Replacements in an antibody Fv against phosphoribosyl-AMP cyclohydrolase

The target is bacterial phosphoribosyl-AMP cyclohydrolase, an enzyme of histidine biosynthesis. Its site consists mostly of loops, with some strand and helix residues.

Target sequence: MTLDPQIAARLKRNADGLVTAVVQERGSKDVLMVAWMDDAALARTLETREATYYSRSRGQQWVKGETSGHTQYVHSVRLDCDGDTVLLTVDQVGGACHTGDHSCFDADVLLHPQD

Starting Fv: VH: EVQLQESGPSLVKPSQTLSLTCSVTGDSITDGNWSWIRKFPGNKLEYMGYIDDKGKAEYHPSLKSRISITRDTSKNQYYLQLNSVTTEDTATYYCARGQLEYWGQGTSVTVSS VL: DIVLTQSPATLSVTPGDSVSLSCRASQSVGHFFHWYQQKSHESPRLLIKYAEQLLSGIPSRFSGSGSGTDFTLSINSVETEDFGMYFCQQNRQLLPTFGGGTKLEIK

The predicted pose of the binder on its target:
Amino acid sequence: MTLDPQIAARLKRNADGLVTAVVQERGSKDVLMVAWMDDAALARTLETREATYYSRSRGQQWVKGETSGHTQYVHSVRLDCDGDTVLLTVDQVGGACHTGDHSCFDADVLLHPQD
Amino acid sequence: EVQLQESGPSLVKPSQTLSLTCSVTGDSITDGNWSWIRKFPGNKLEYMGYIDDKGKAEYHPSLKSRISITRDTSKNQYYLQLNSVTTEDTATYYCARGQLEYWGQGTSVTVSS
Amino acid sequence: DIVLTQSPATLSVTPGDSVSLSCRASQSVGHFFHWYQQKSHESPRLLIKYAEQLLSGIPSRFSGSGSGTDFTLSINSVETEDFGMYFCQQNRQLLPTFGGGTKLEIK
């Protein structure tokens, strides 16, 4: 899919042509995961509301949950003020992390919350 | 294009184990979610369970005690076993991929003495 | 489990009529809701995903609406090829459930 030129002009991509995607759960606002998007992944996400990311290790797009059923329906997409990060607000089926956890940030706590 | 084909016996006696095979072409069963669904007489659909890309299976709670879904990646096949069948397990059994966008043609299974 | 209740159970119409099929969920499924058609001797066919998104190749006379718990499939000017069973399905949970179906039949 081709990204809307007006949106494409606002993106600040890294050296690999990617922007950061921060993914939060609708309602709770929990941060579920962080991923990369190229222009085609962002275009597909905007058009279909199926959260689509770019895998650096595989060099290709992937639709979240296509292989596991842990899908993400995209409620909204917002661009940060300098254009290098998008925020996806999603409805998440099952856990968002490949470990099965609700959030990828459940994996390892480096500093525990204060009471 | 992904194609799925069910195979197995059309008649099974009560108390026996129903065993079905889904043969997949056009995609690897290590890519995606692979499901078993059945349609009862009277046109009711029941989602039975799936096997994921890592080979881990999940089952509908009503079947959990007697169902098993497994795979053989070298044959690109996955399997349904349903133990201790009764006449109420008479149905058309389908295999399906992912978010149920691709279905096999279905195989009719009658449970009868 | 999320129970999906379809109504009516049977809908008898003449080609050219416009119809609506209802599906209600026992709890919110958001937009994780889909419609399937099944004609005699065929496998189910996905018509509409995420409540309102028509799949490629599905005629534009089909449309879907709703979110949360109440969903509608509409067929504007039914054609003879449209007769058959219609099922709703939710996948808000990893283990989906189906509605009981609506039979669309010729009057």
């Amino acid at each position: 899919m081709t990204l809307d030129p007006q949106i494409a002009a606002r993106l600040k991509r890294n050296a690999d042509g990617l922007v950061t995607a921060v993914v939060q759960e609708r309602g709770s606002k929990d941060v579920l995961m962080v991923a990369w998007m190229d222009d085609a992944a962002l275009a597909r996400t905007l058009e279909t509301r199926e959260a689509t990311y770019y895998s650096r290790s595989r060099g290709q797009q992937w639709v979240k949950g296509e292989t596991s059923g842990h899908t993400q329906y995209v409620h909204s997409v917002r661009l940060d003020c300098d254009g290098d990060t998008v925020l996806l607000t999603v409805d998440q089926v099952g856990g968002a992390c490949h470990t099965g956890d609700h959030s990828c940030f459940d994996a390892d706590v480096l500093l525990h919350p204060q009471d | 294009e992904v194609q799925l084909q069910e195979s197995g016996p059309s008649l099974v006696k009560p108390s026996q184990t129903l065993s079905l095979t889904c043969s997949v072409t056009g995609d690897s069963i290590t890519d995606g979610n692979w499901s078993w669904i059945r349609k009862f007489p009277g046109n009711k659909l029941e989602y039975m369970g799936y096997i994921d890309d890592k080979g881990k299976a999940e089952y509908h709670p009503s079947l959990k005690s007697r169902i098993s879904i497994t795979r053989d990646t070298s044959k690109n096949q996955y399997y349904l076993q349903l133990n201790s069948v009764t006449t109420e397990d008479t149905a058309t059994y389908y295999c399906a991929r992912g978010q149920l966008e691709y279905w096999g043609q279905g195989t009719s299974v009658t449970v009868s003495s | 489990d999320i129970v999906l209740t379809q109504s009516p159970a049977t809908l008898s119409v003449t080609p050219g009529d416009s119809v609506s099929l209802s599906c209600r969920a026992s709890q919110s499924v958001g937009h994780f809701f889909h419609w399937y058609q099944q004609k005699s001797h065929e496998s189910p066919r996905l018509l509409i995903k995420y409540a309102e998104q028509l799949l490629s190749g599905i005629p534009s006379r089909f449309s879907g609406s709703g979110s949360g718990t109440d969903f509608t499939l509409s067929i504007n000017s039914v054609e003879t090829e449209d007769f058959g069973m219609y099922f709703c399905q939710q996948n808000r949970q990893l283990l989906p459930t189906f509605g009981g179906g609506t039979k669309l039949e010729i009057k």

Numbering is sequential along each chain and follows no antibody scheme. The target site comprises the G65 to T71 loop, a patch formed by Y73, D91, Q92 and V93, and the polar group R44, T48 and E50. All structures are computed, and each effect described rests on a model's assessment of the predicted interface, with nothing measured. Each round starts from the incumbent, the best design so far.

Round 1 makes two light-chain replacements, Q to N at position 53 and N to V at 91. Q53 hydrogen-bonds to the backbone of target T48, and N91 grazes target V93. Predicted affinity rises, and this variant becomes the incumbent. Light-chain N53 keeps the backbone bond and adds one to target E50, while position 91 stays marginal. Heavy-chain Q99 also settles against target E66, and light-chain Y50 against target T71. The added bond may help, but neither replacement is tested alone.

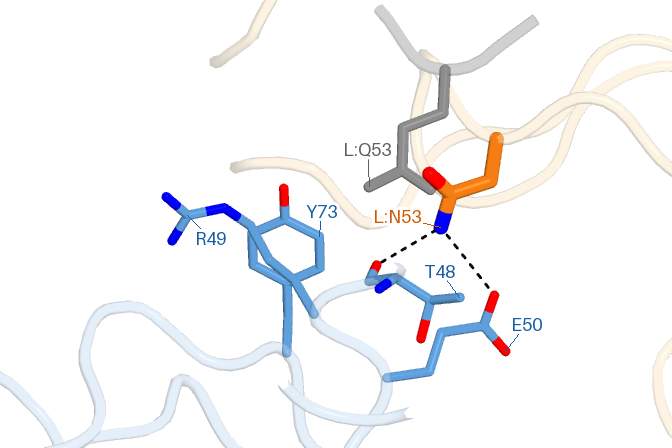
Light-chain Q to N at 53 near target T48 and E50, with the old side chain gray, the new one orange and target residues blue. Each close-up shows one of several predicted models, with close polar atoms joined by dashes; the description keeps to bonds found in a majority of the models.

Round 2 combines heavy-chain I to V at position 29 and G to A at 98 with light-chain N to R at 53 and V to N at 91. Only N53, bonded to target T48 and E50, has firm contacts. Predicted affinity falls. Light-chain R53 forms a salt bridge with target E50 but gives up the backbone bond, possibly a poor trade even with heavy-chain A98 now against target T67.

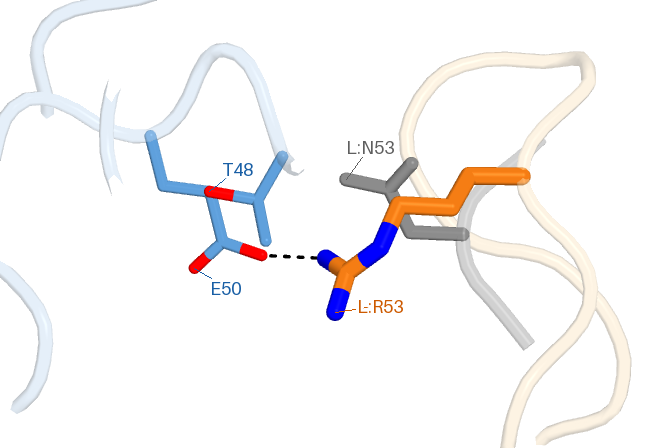
Light-chain N to R at 53 beside target T48 and E50.

Round 3 tries light-chain Y to K at position 50 and R to Y at 92. Y50 lies against target E50, T71 and Y73, and R92 bonds to the backbone of target Q92. Predicted affinity falls sharply. The model cannot place this variant reliably, so loss of the ring at 50 is only a possible cause.

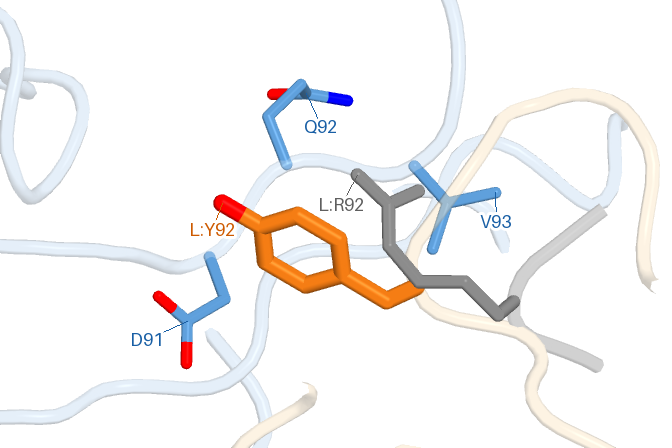
Light-chain R to Y at 92 with target D91, Q92 and V93.

Round 4 brings heavy-chain K to V at position 54 and light-chain F to M at 32, R to P at 92 and L to I at 94. K54 grazes target H98, and R92 bonds to target Q92. F32 covers target T71, Y73, D91 and V93, and L94 meets target G69, H70 and V93. A large fall in predicted affinity follows, with no dependable pose. Reshaping both hydrophobic side chains while constraining a loop with proline may disturb too much.

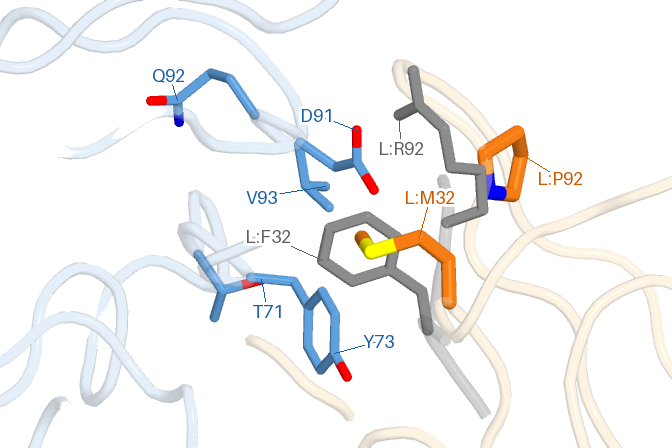
Light-chain F to M at 32 and R to P at 92 near target Y73, Q92 and V93.

Round 5 takes heavy-chain N to S at position 33 and R to A at 97, plus light-chain V to I at 91 and R to W at 92. N33 bonds to the target backbone at T67 and S68, R92 does so at Q92, and the others make glancing contact. Predicted affinity falls steeply. Heavy-chain S33 holds target T67 but loses S68, and light-chain W92 rests on target V93 without the Q92 bond. Those missing bonds plausibly contribute.

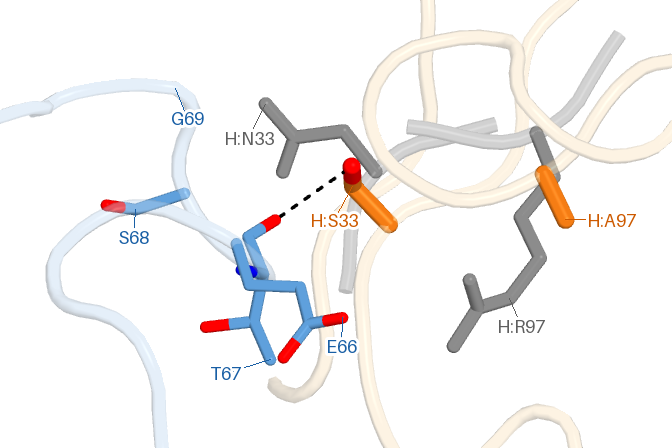
Heavy-chain N to S at 33 and R to A at 97 along target E66 to G69.

Round 6 introduces heavy-chain G to I at position 32 and N to K at 33, with light-chain Y to N at 50 and N to S at 53. The first pair sits by target T67, while the second spans target T48, E50, T71 and Y73. The fall in predicted affinity is large. Heavy-chain I32 and K33 reach target E66 and G69, but the backbone bonds from binder positions 33 and 53 vanish. New contacts, including a bond from light-chain N50 to target E50, apparently cannot compensate.

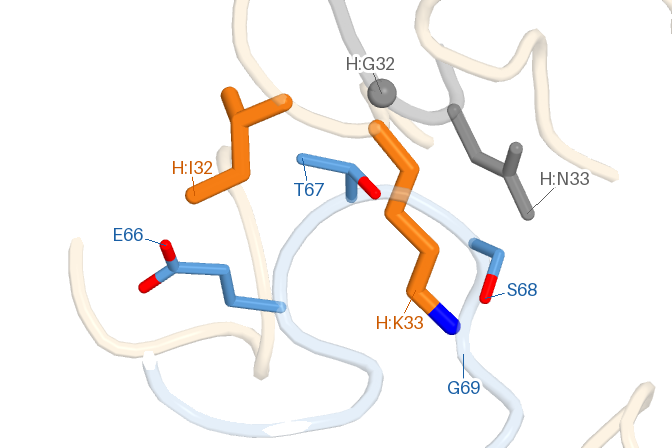
Heavy-chain G to I at 32 and N to K at 33 along target E66 to G69.

Round 7 pairs heavy-chain Q to G at position 99 with light-chain V to Q at 91. Q99 leans on target E66, and V91 brushes target V93. Predicted affinity falls. Glycine has no side chain to pack there, and light-chain L94 loses target G69. These losses may outweigh a new salt bridge from light-chain K49 to target E66.

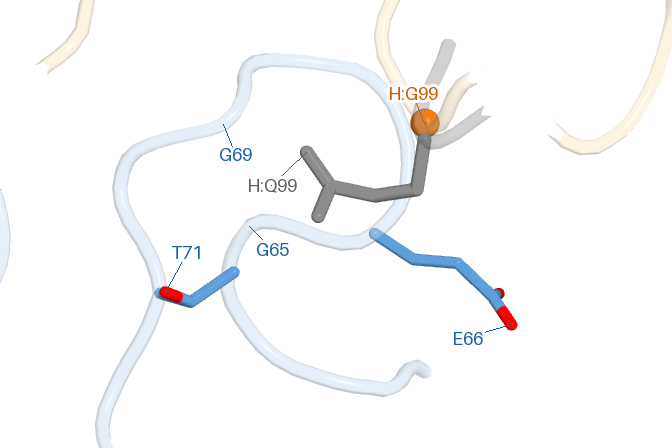
Heavy-chain Q to G at 99 near target G65, E66 and T71.

Round 8 changes light-chain F to Y at position 32, K to R at 49, N to D at 53 and R to K at 92. K49 forms a salt bridge with target E50, which N53 also contacts, while F32 and R92 engage the target's Y73 patch. Predicted affinity falls far, and the pose is uncertain. One suspect is repulsion between the new aspartate and target E50.

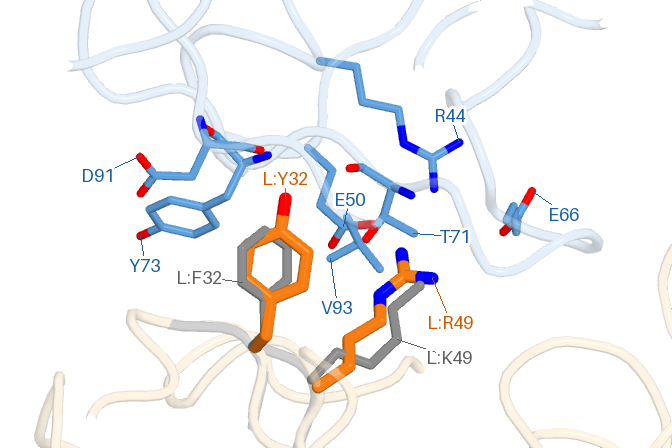
Light-chain F to Y at 32 and K to R at 49, laid onto the earlier pose, with target R44, E50 and Y73.

Round 9 tests light-chain F to A at position 32 and Y to L at 50. Both rings contact target T71 and Y73. The result is a steep fall in predicted affinity. The pose shifts, leaving light-chain A32 almost out of contact and L50 against target Y73 and D91, while heavy-chain N33 loses part of its hold. The rings probably help position the whole Fv.

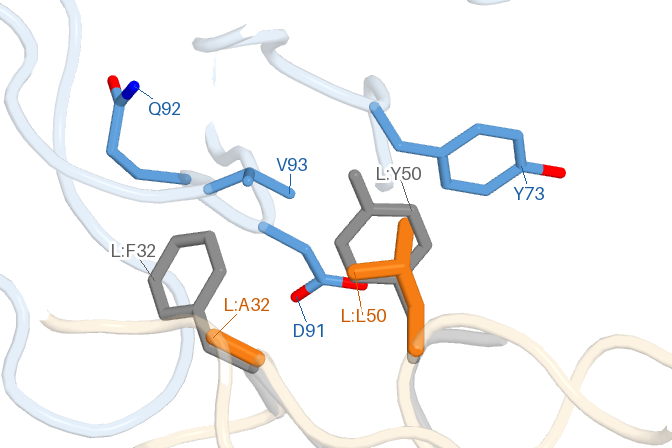
Light-chain F to A at 32 and Y to L at 50 near target Y73 and D91, with the old binder laid onto the new pose.

Round 10 makes light-chain V to I at position 91 and L to F at 94. V91 skims target V93, and L94 nestles against target G69, H70 and V93. Predicted affinity falls heavily. The larger side chains may crowd this spot, though there is no trustworthy pose to check.

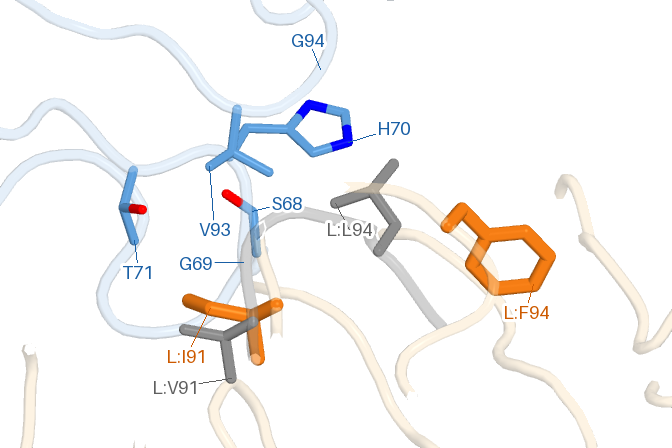
Light-chain V to I at 91 and L to F at 94 with target G69, H70 and V93.

Round 11 uses light-chain N to L at position 53, which bonds to target T48 and E50, and L to R at 94, which contacts target G69, H70 and V93. Predicted affinity falls sharply, and placement is unreliable. Leucine cannot make side-chain hydrogen bonds, and arginine may suit a nonpolar contact poorly.

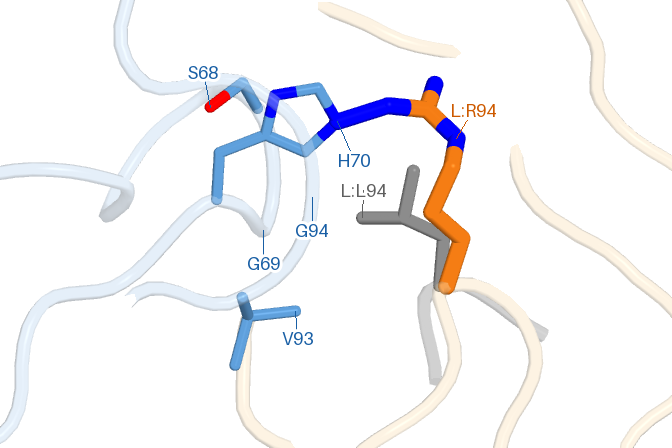
Light-chain L to R at 94 near target H70 and V93.

Round 12 joins heavy-chain N to S at position 33 with light-chain Y to F at 50, R to S at 92 and L to F at 94. Their target partners include S68, Y73, Q92 and H70, respectively. There is a large fall in predicted affinity. Light-chain F50 preserves the tyrosine's packing, but F94 disengages and the serines lose the bonds to target S68 and Q92, making those replacements likelier causes.

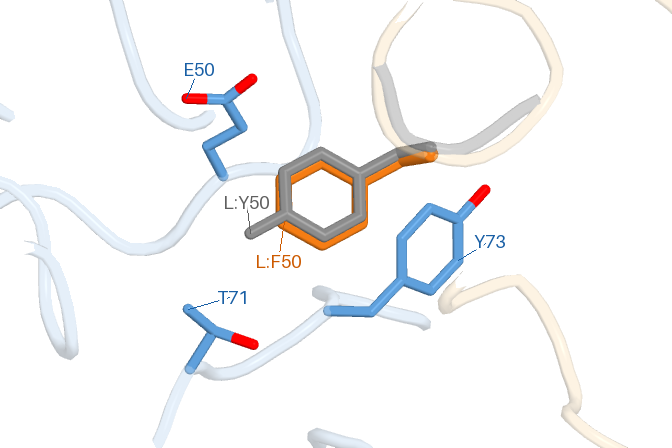
Light-chain Y to F at 50 with target E50, T71 and Y73.

Round 13 applies heavy-chain N to K at position 33 and G to F at 98, with light-chain H to G at 31 and Y to F at 50. N33 bonds to target T67 and S68, G98 grazes that loop, and H31 and Y50 touch target Y73. Predicted affinity falls greatly. No clear pose emerges, so contacts cannot explain the result.

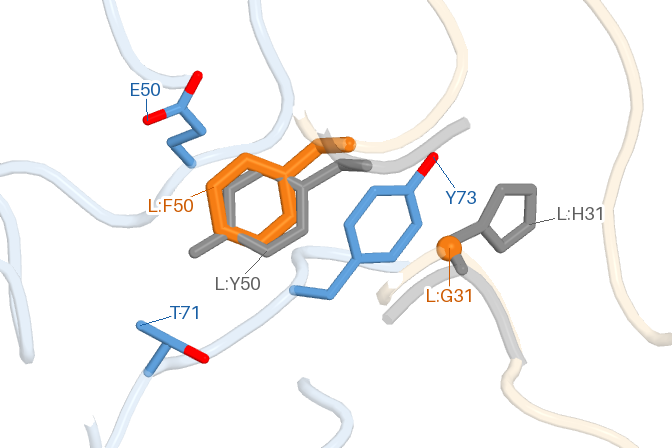
Light-chain H to G at 31 and Y to F at 50 around target Y73.

Round 14 tries light-chain N to D at position 53 and R to H at 92, which bond to the target backbone at T48 and Q92. Predicted affinity falls by a wide margin, leaving the pose unresolved. As in round 8, an acid beside target E50 may be unfavorable, although both rounds also replace light-chain R92.

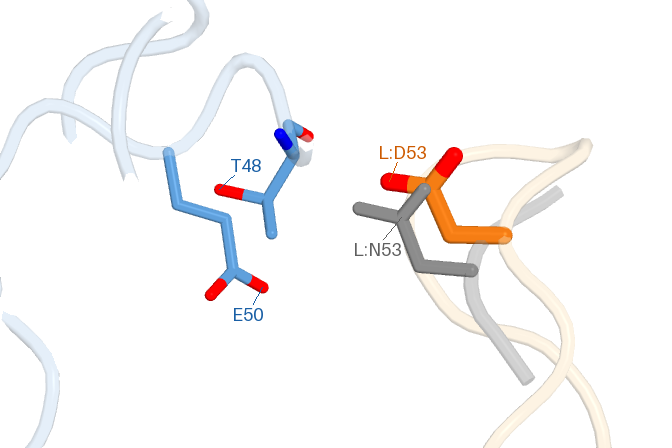
Light-chain N to D at 53 beside target T48 and E50.

Round 15 makes heavy-chain G to A at positions 32 and 98 and Q to V at 99, plus light-chain V to S at 91. Both glycines graze target T67, Q99 rests on target E66, and V91 brushes target V93. Predicted affinity rises, and all four replacements enter the incumbent. Both alanines now press against target T67, heavy-chain V99 retains the target E66 contact, and light-chain S91 remains peripheral. The added methyl groups may fill small gaps, though heavy-chain A98 also appears in the unsuccessful round 2.

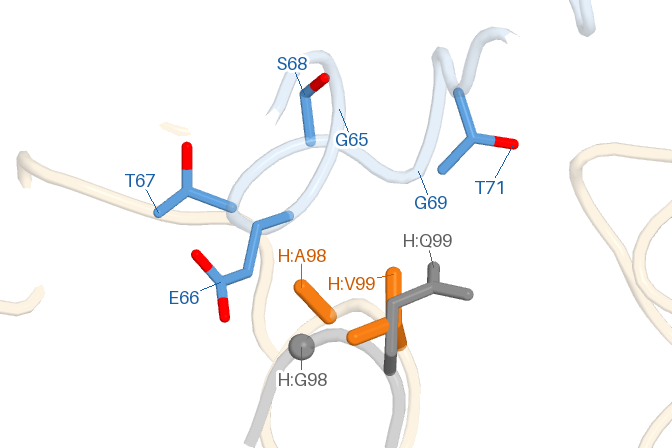
Heavy-chain G to A at 98 and Q to V at 99 near target E66 and T67.

Round 16 pairs heavy-chain V to G at position 99, against target E66, with light-chain N to R at 53, bonded to target T48 and E50. Predicted affinity falls steeply. Arginine again trades the backbone bond for a salt bridge, and it lies near positively charged target R44. Packing at target E66 fades, and light-chain F32 and Y50 lose target T71. Repulsion and looser packing could both contribute.

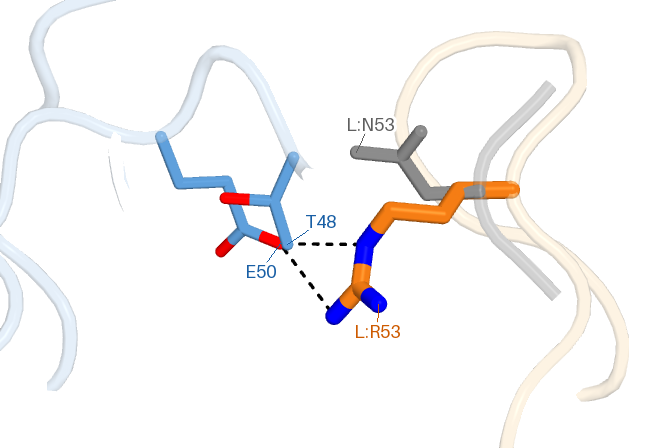
Light-chain N to R at 53 with target T48 and E50.

Round 17 changes light-chain G to S at position 30 and P to Y at 96. Neither old residue contacts the target consistently. A rise in predicted affinity makes this the incumbent. Light-chain S30 hydrogen-bonds to target D91, while Y96 only skims target G69, and heavy-chain V99 loosens from target E66. A hydroxyl meeting a carboxylate is the most visible explanation, but an effect of removing proline cannot be excluded.

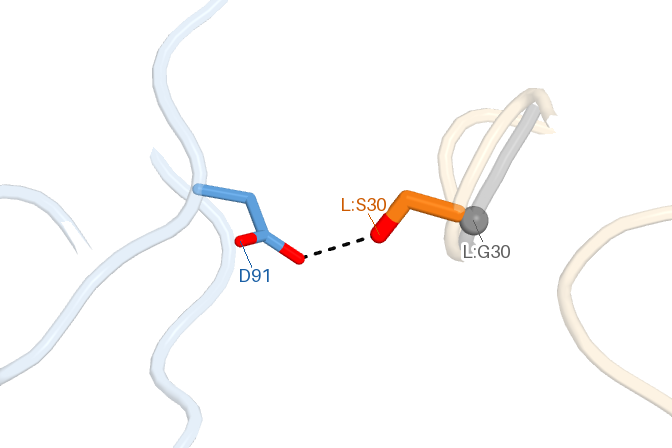
Light-chain G to S at 30 beside target D91.

Round 18 combines heavy-chain V to T at position 99 with light-chain F to S at 32. V99 lightly touches the target loop, and F32 covers target T71, Y73, D91 and V93. Predicted affinity falls sharply. Heavy-chain T99 stays marginal, light-chain S32 merely grazes target V93, and light-chain Y50 loses target T71. Losing the ring probably dominates, even though light-chain R92 regains its bond to target Q92.

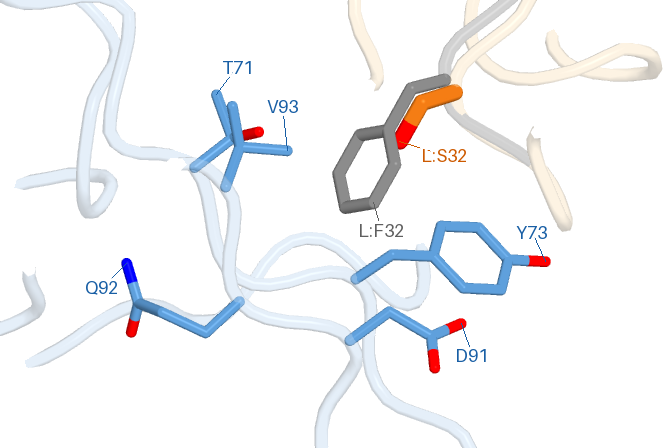
Light-chain F to S at 32 with target T71, Y73, D91 and V93.

The best design is the round 17 incumbent, with a confidently modelled interface and predicted affinity far above the start. It carries heavy-chain A32, A98 and V99 and light-chain S30, N53, S91 and Y96.

Final Fv: VH: EVQLQESGPSLVKPSQTLSLTCSVTGDSITDANWSWIRKFPGNKLEYMGYIDDKGKAEYHPSLKSRISITRDTSKNQYYLQLNSVTTEDTATYYCARAVLEYWGQGTSVTVSS VL: DIVLTQSPATLSVTPGDSVSLSCRASQSVSHFFHWYQQKSHESPRLLIKYAENLLSGIPSRFSGSGSGTDFTLSINSVETEDFGMYFCQQSRQLLYTFGGGTKLEIK

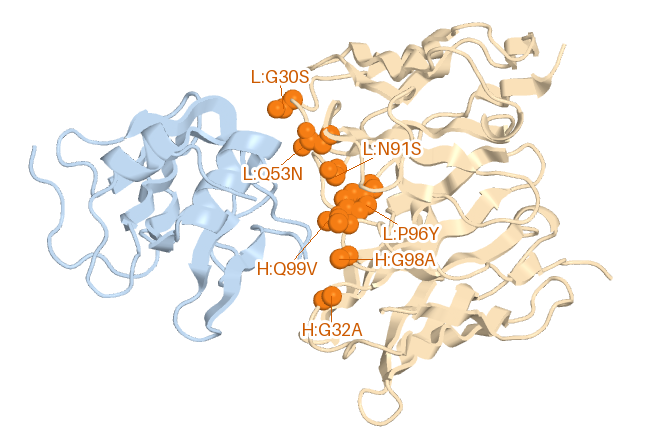
The final complex, with the target pale blue, the binder pale orange and side chains that differ from the start as orange spheres.

The predictions favor aromatic rings at light-chain 32 and 50 over target T71 and Y73, with light-chain H31 alongside and leucine at light-chain 94 against target H70 and V93. Around this core they favor short hydrogen-bonding side chains: heavy-chain N33 for the target loop backbone, light-chain N53 for target T48 and E50, and light-chain S30 for target D91. Light-chain K49 supplies a countercharge to target E50, and alanines at heavy-chain 32 and 98 fit against target T67.

They disfavor removing either ring, long or charged residues at light-chain 53, larger residues at light-chain 94, serine or lysine at heavy-chain 33, and glycine at heavy-chain 99. Every variant replacing light-chain R92 also fares poorly, although its bond is absent from the final interface. Because replacements always come in groups here, each single-position preference remains an inference.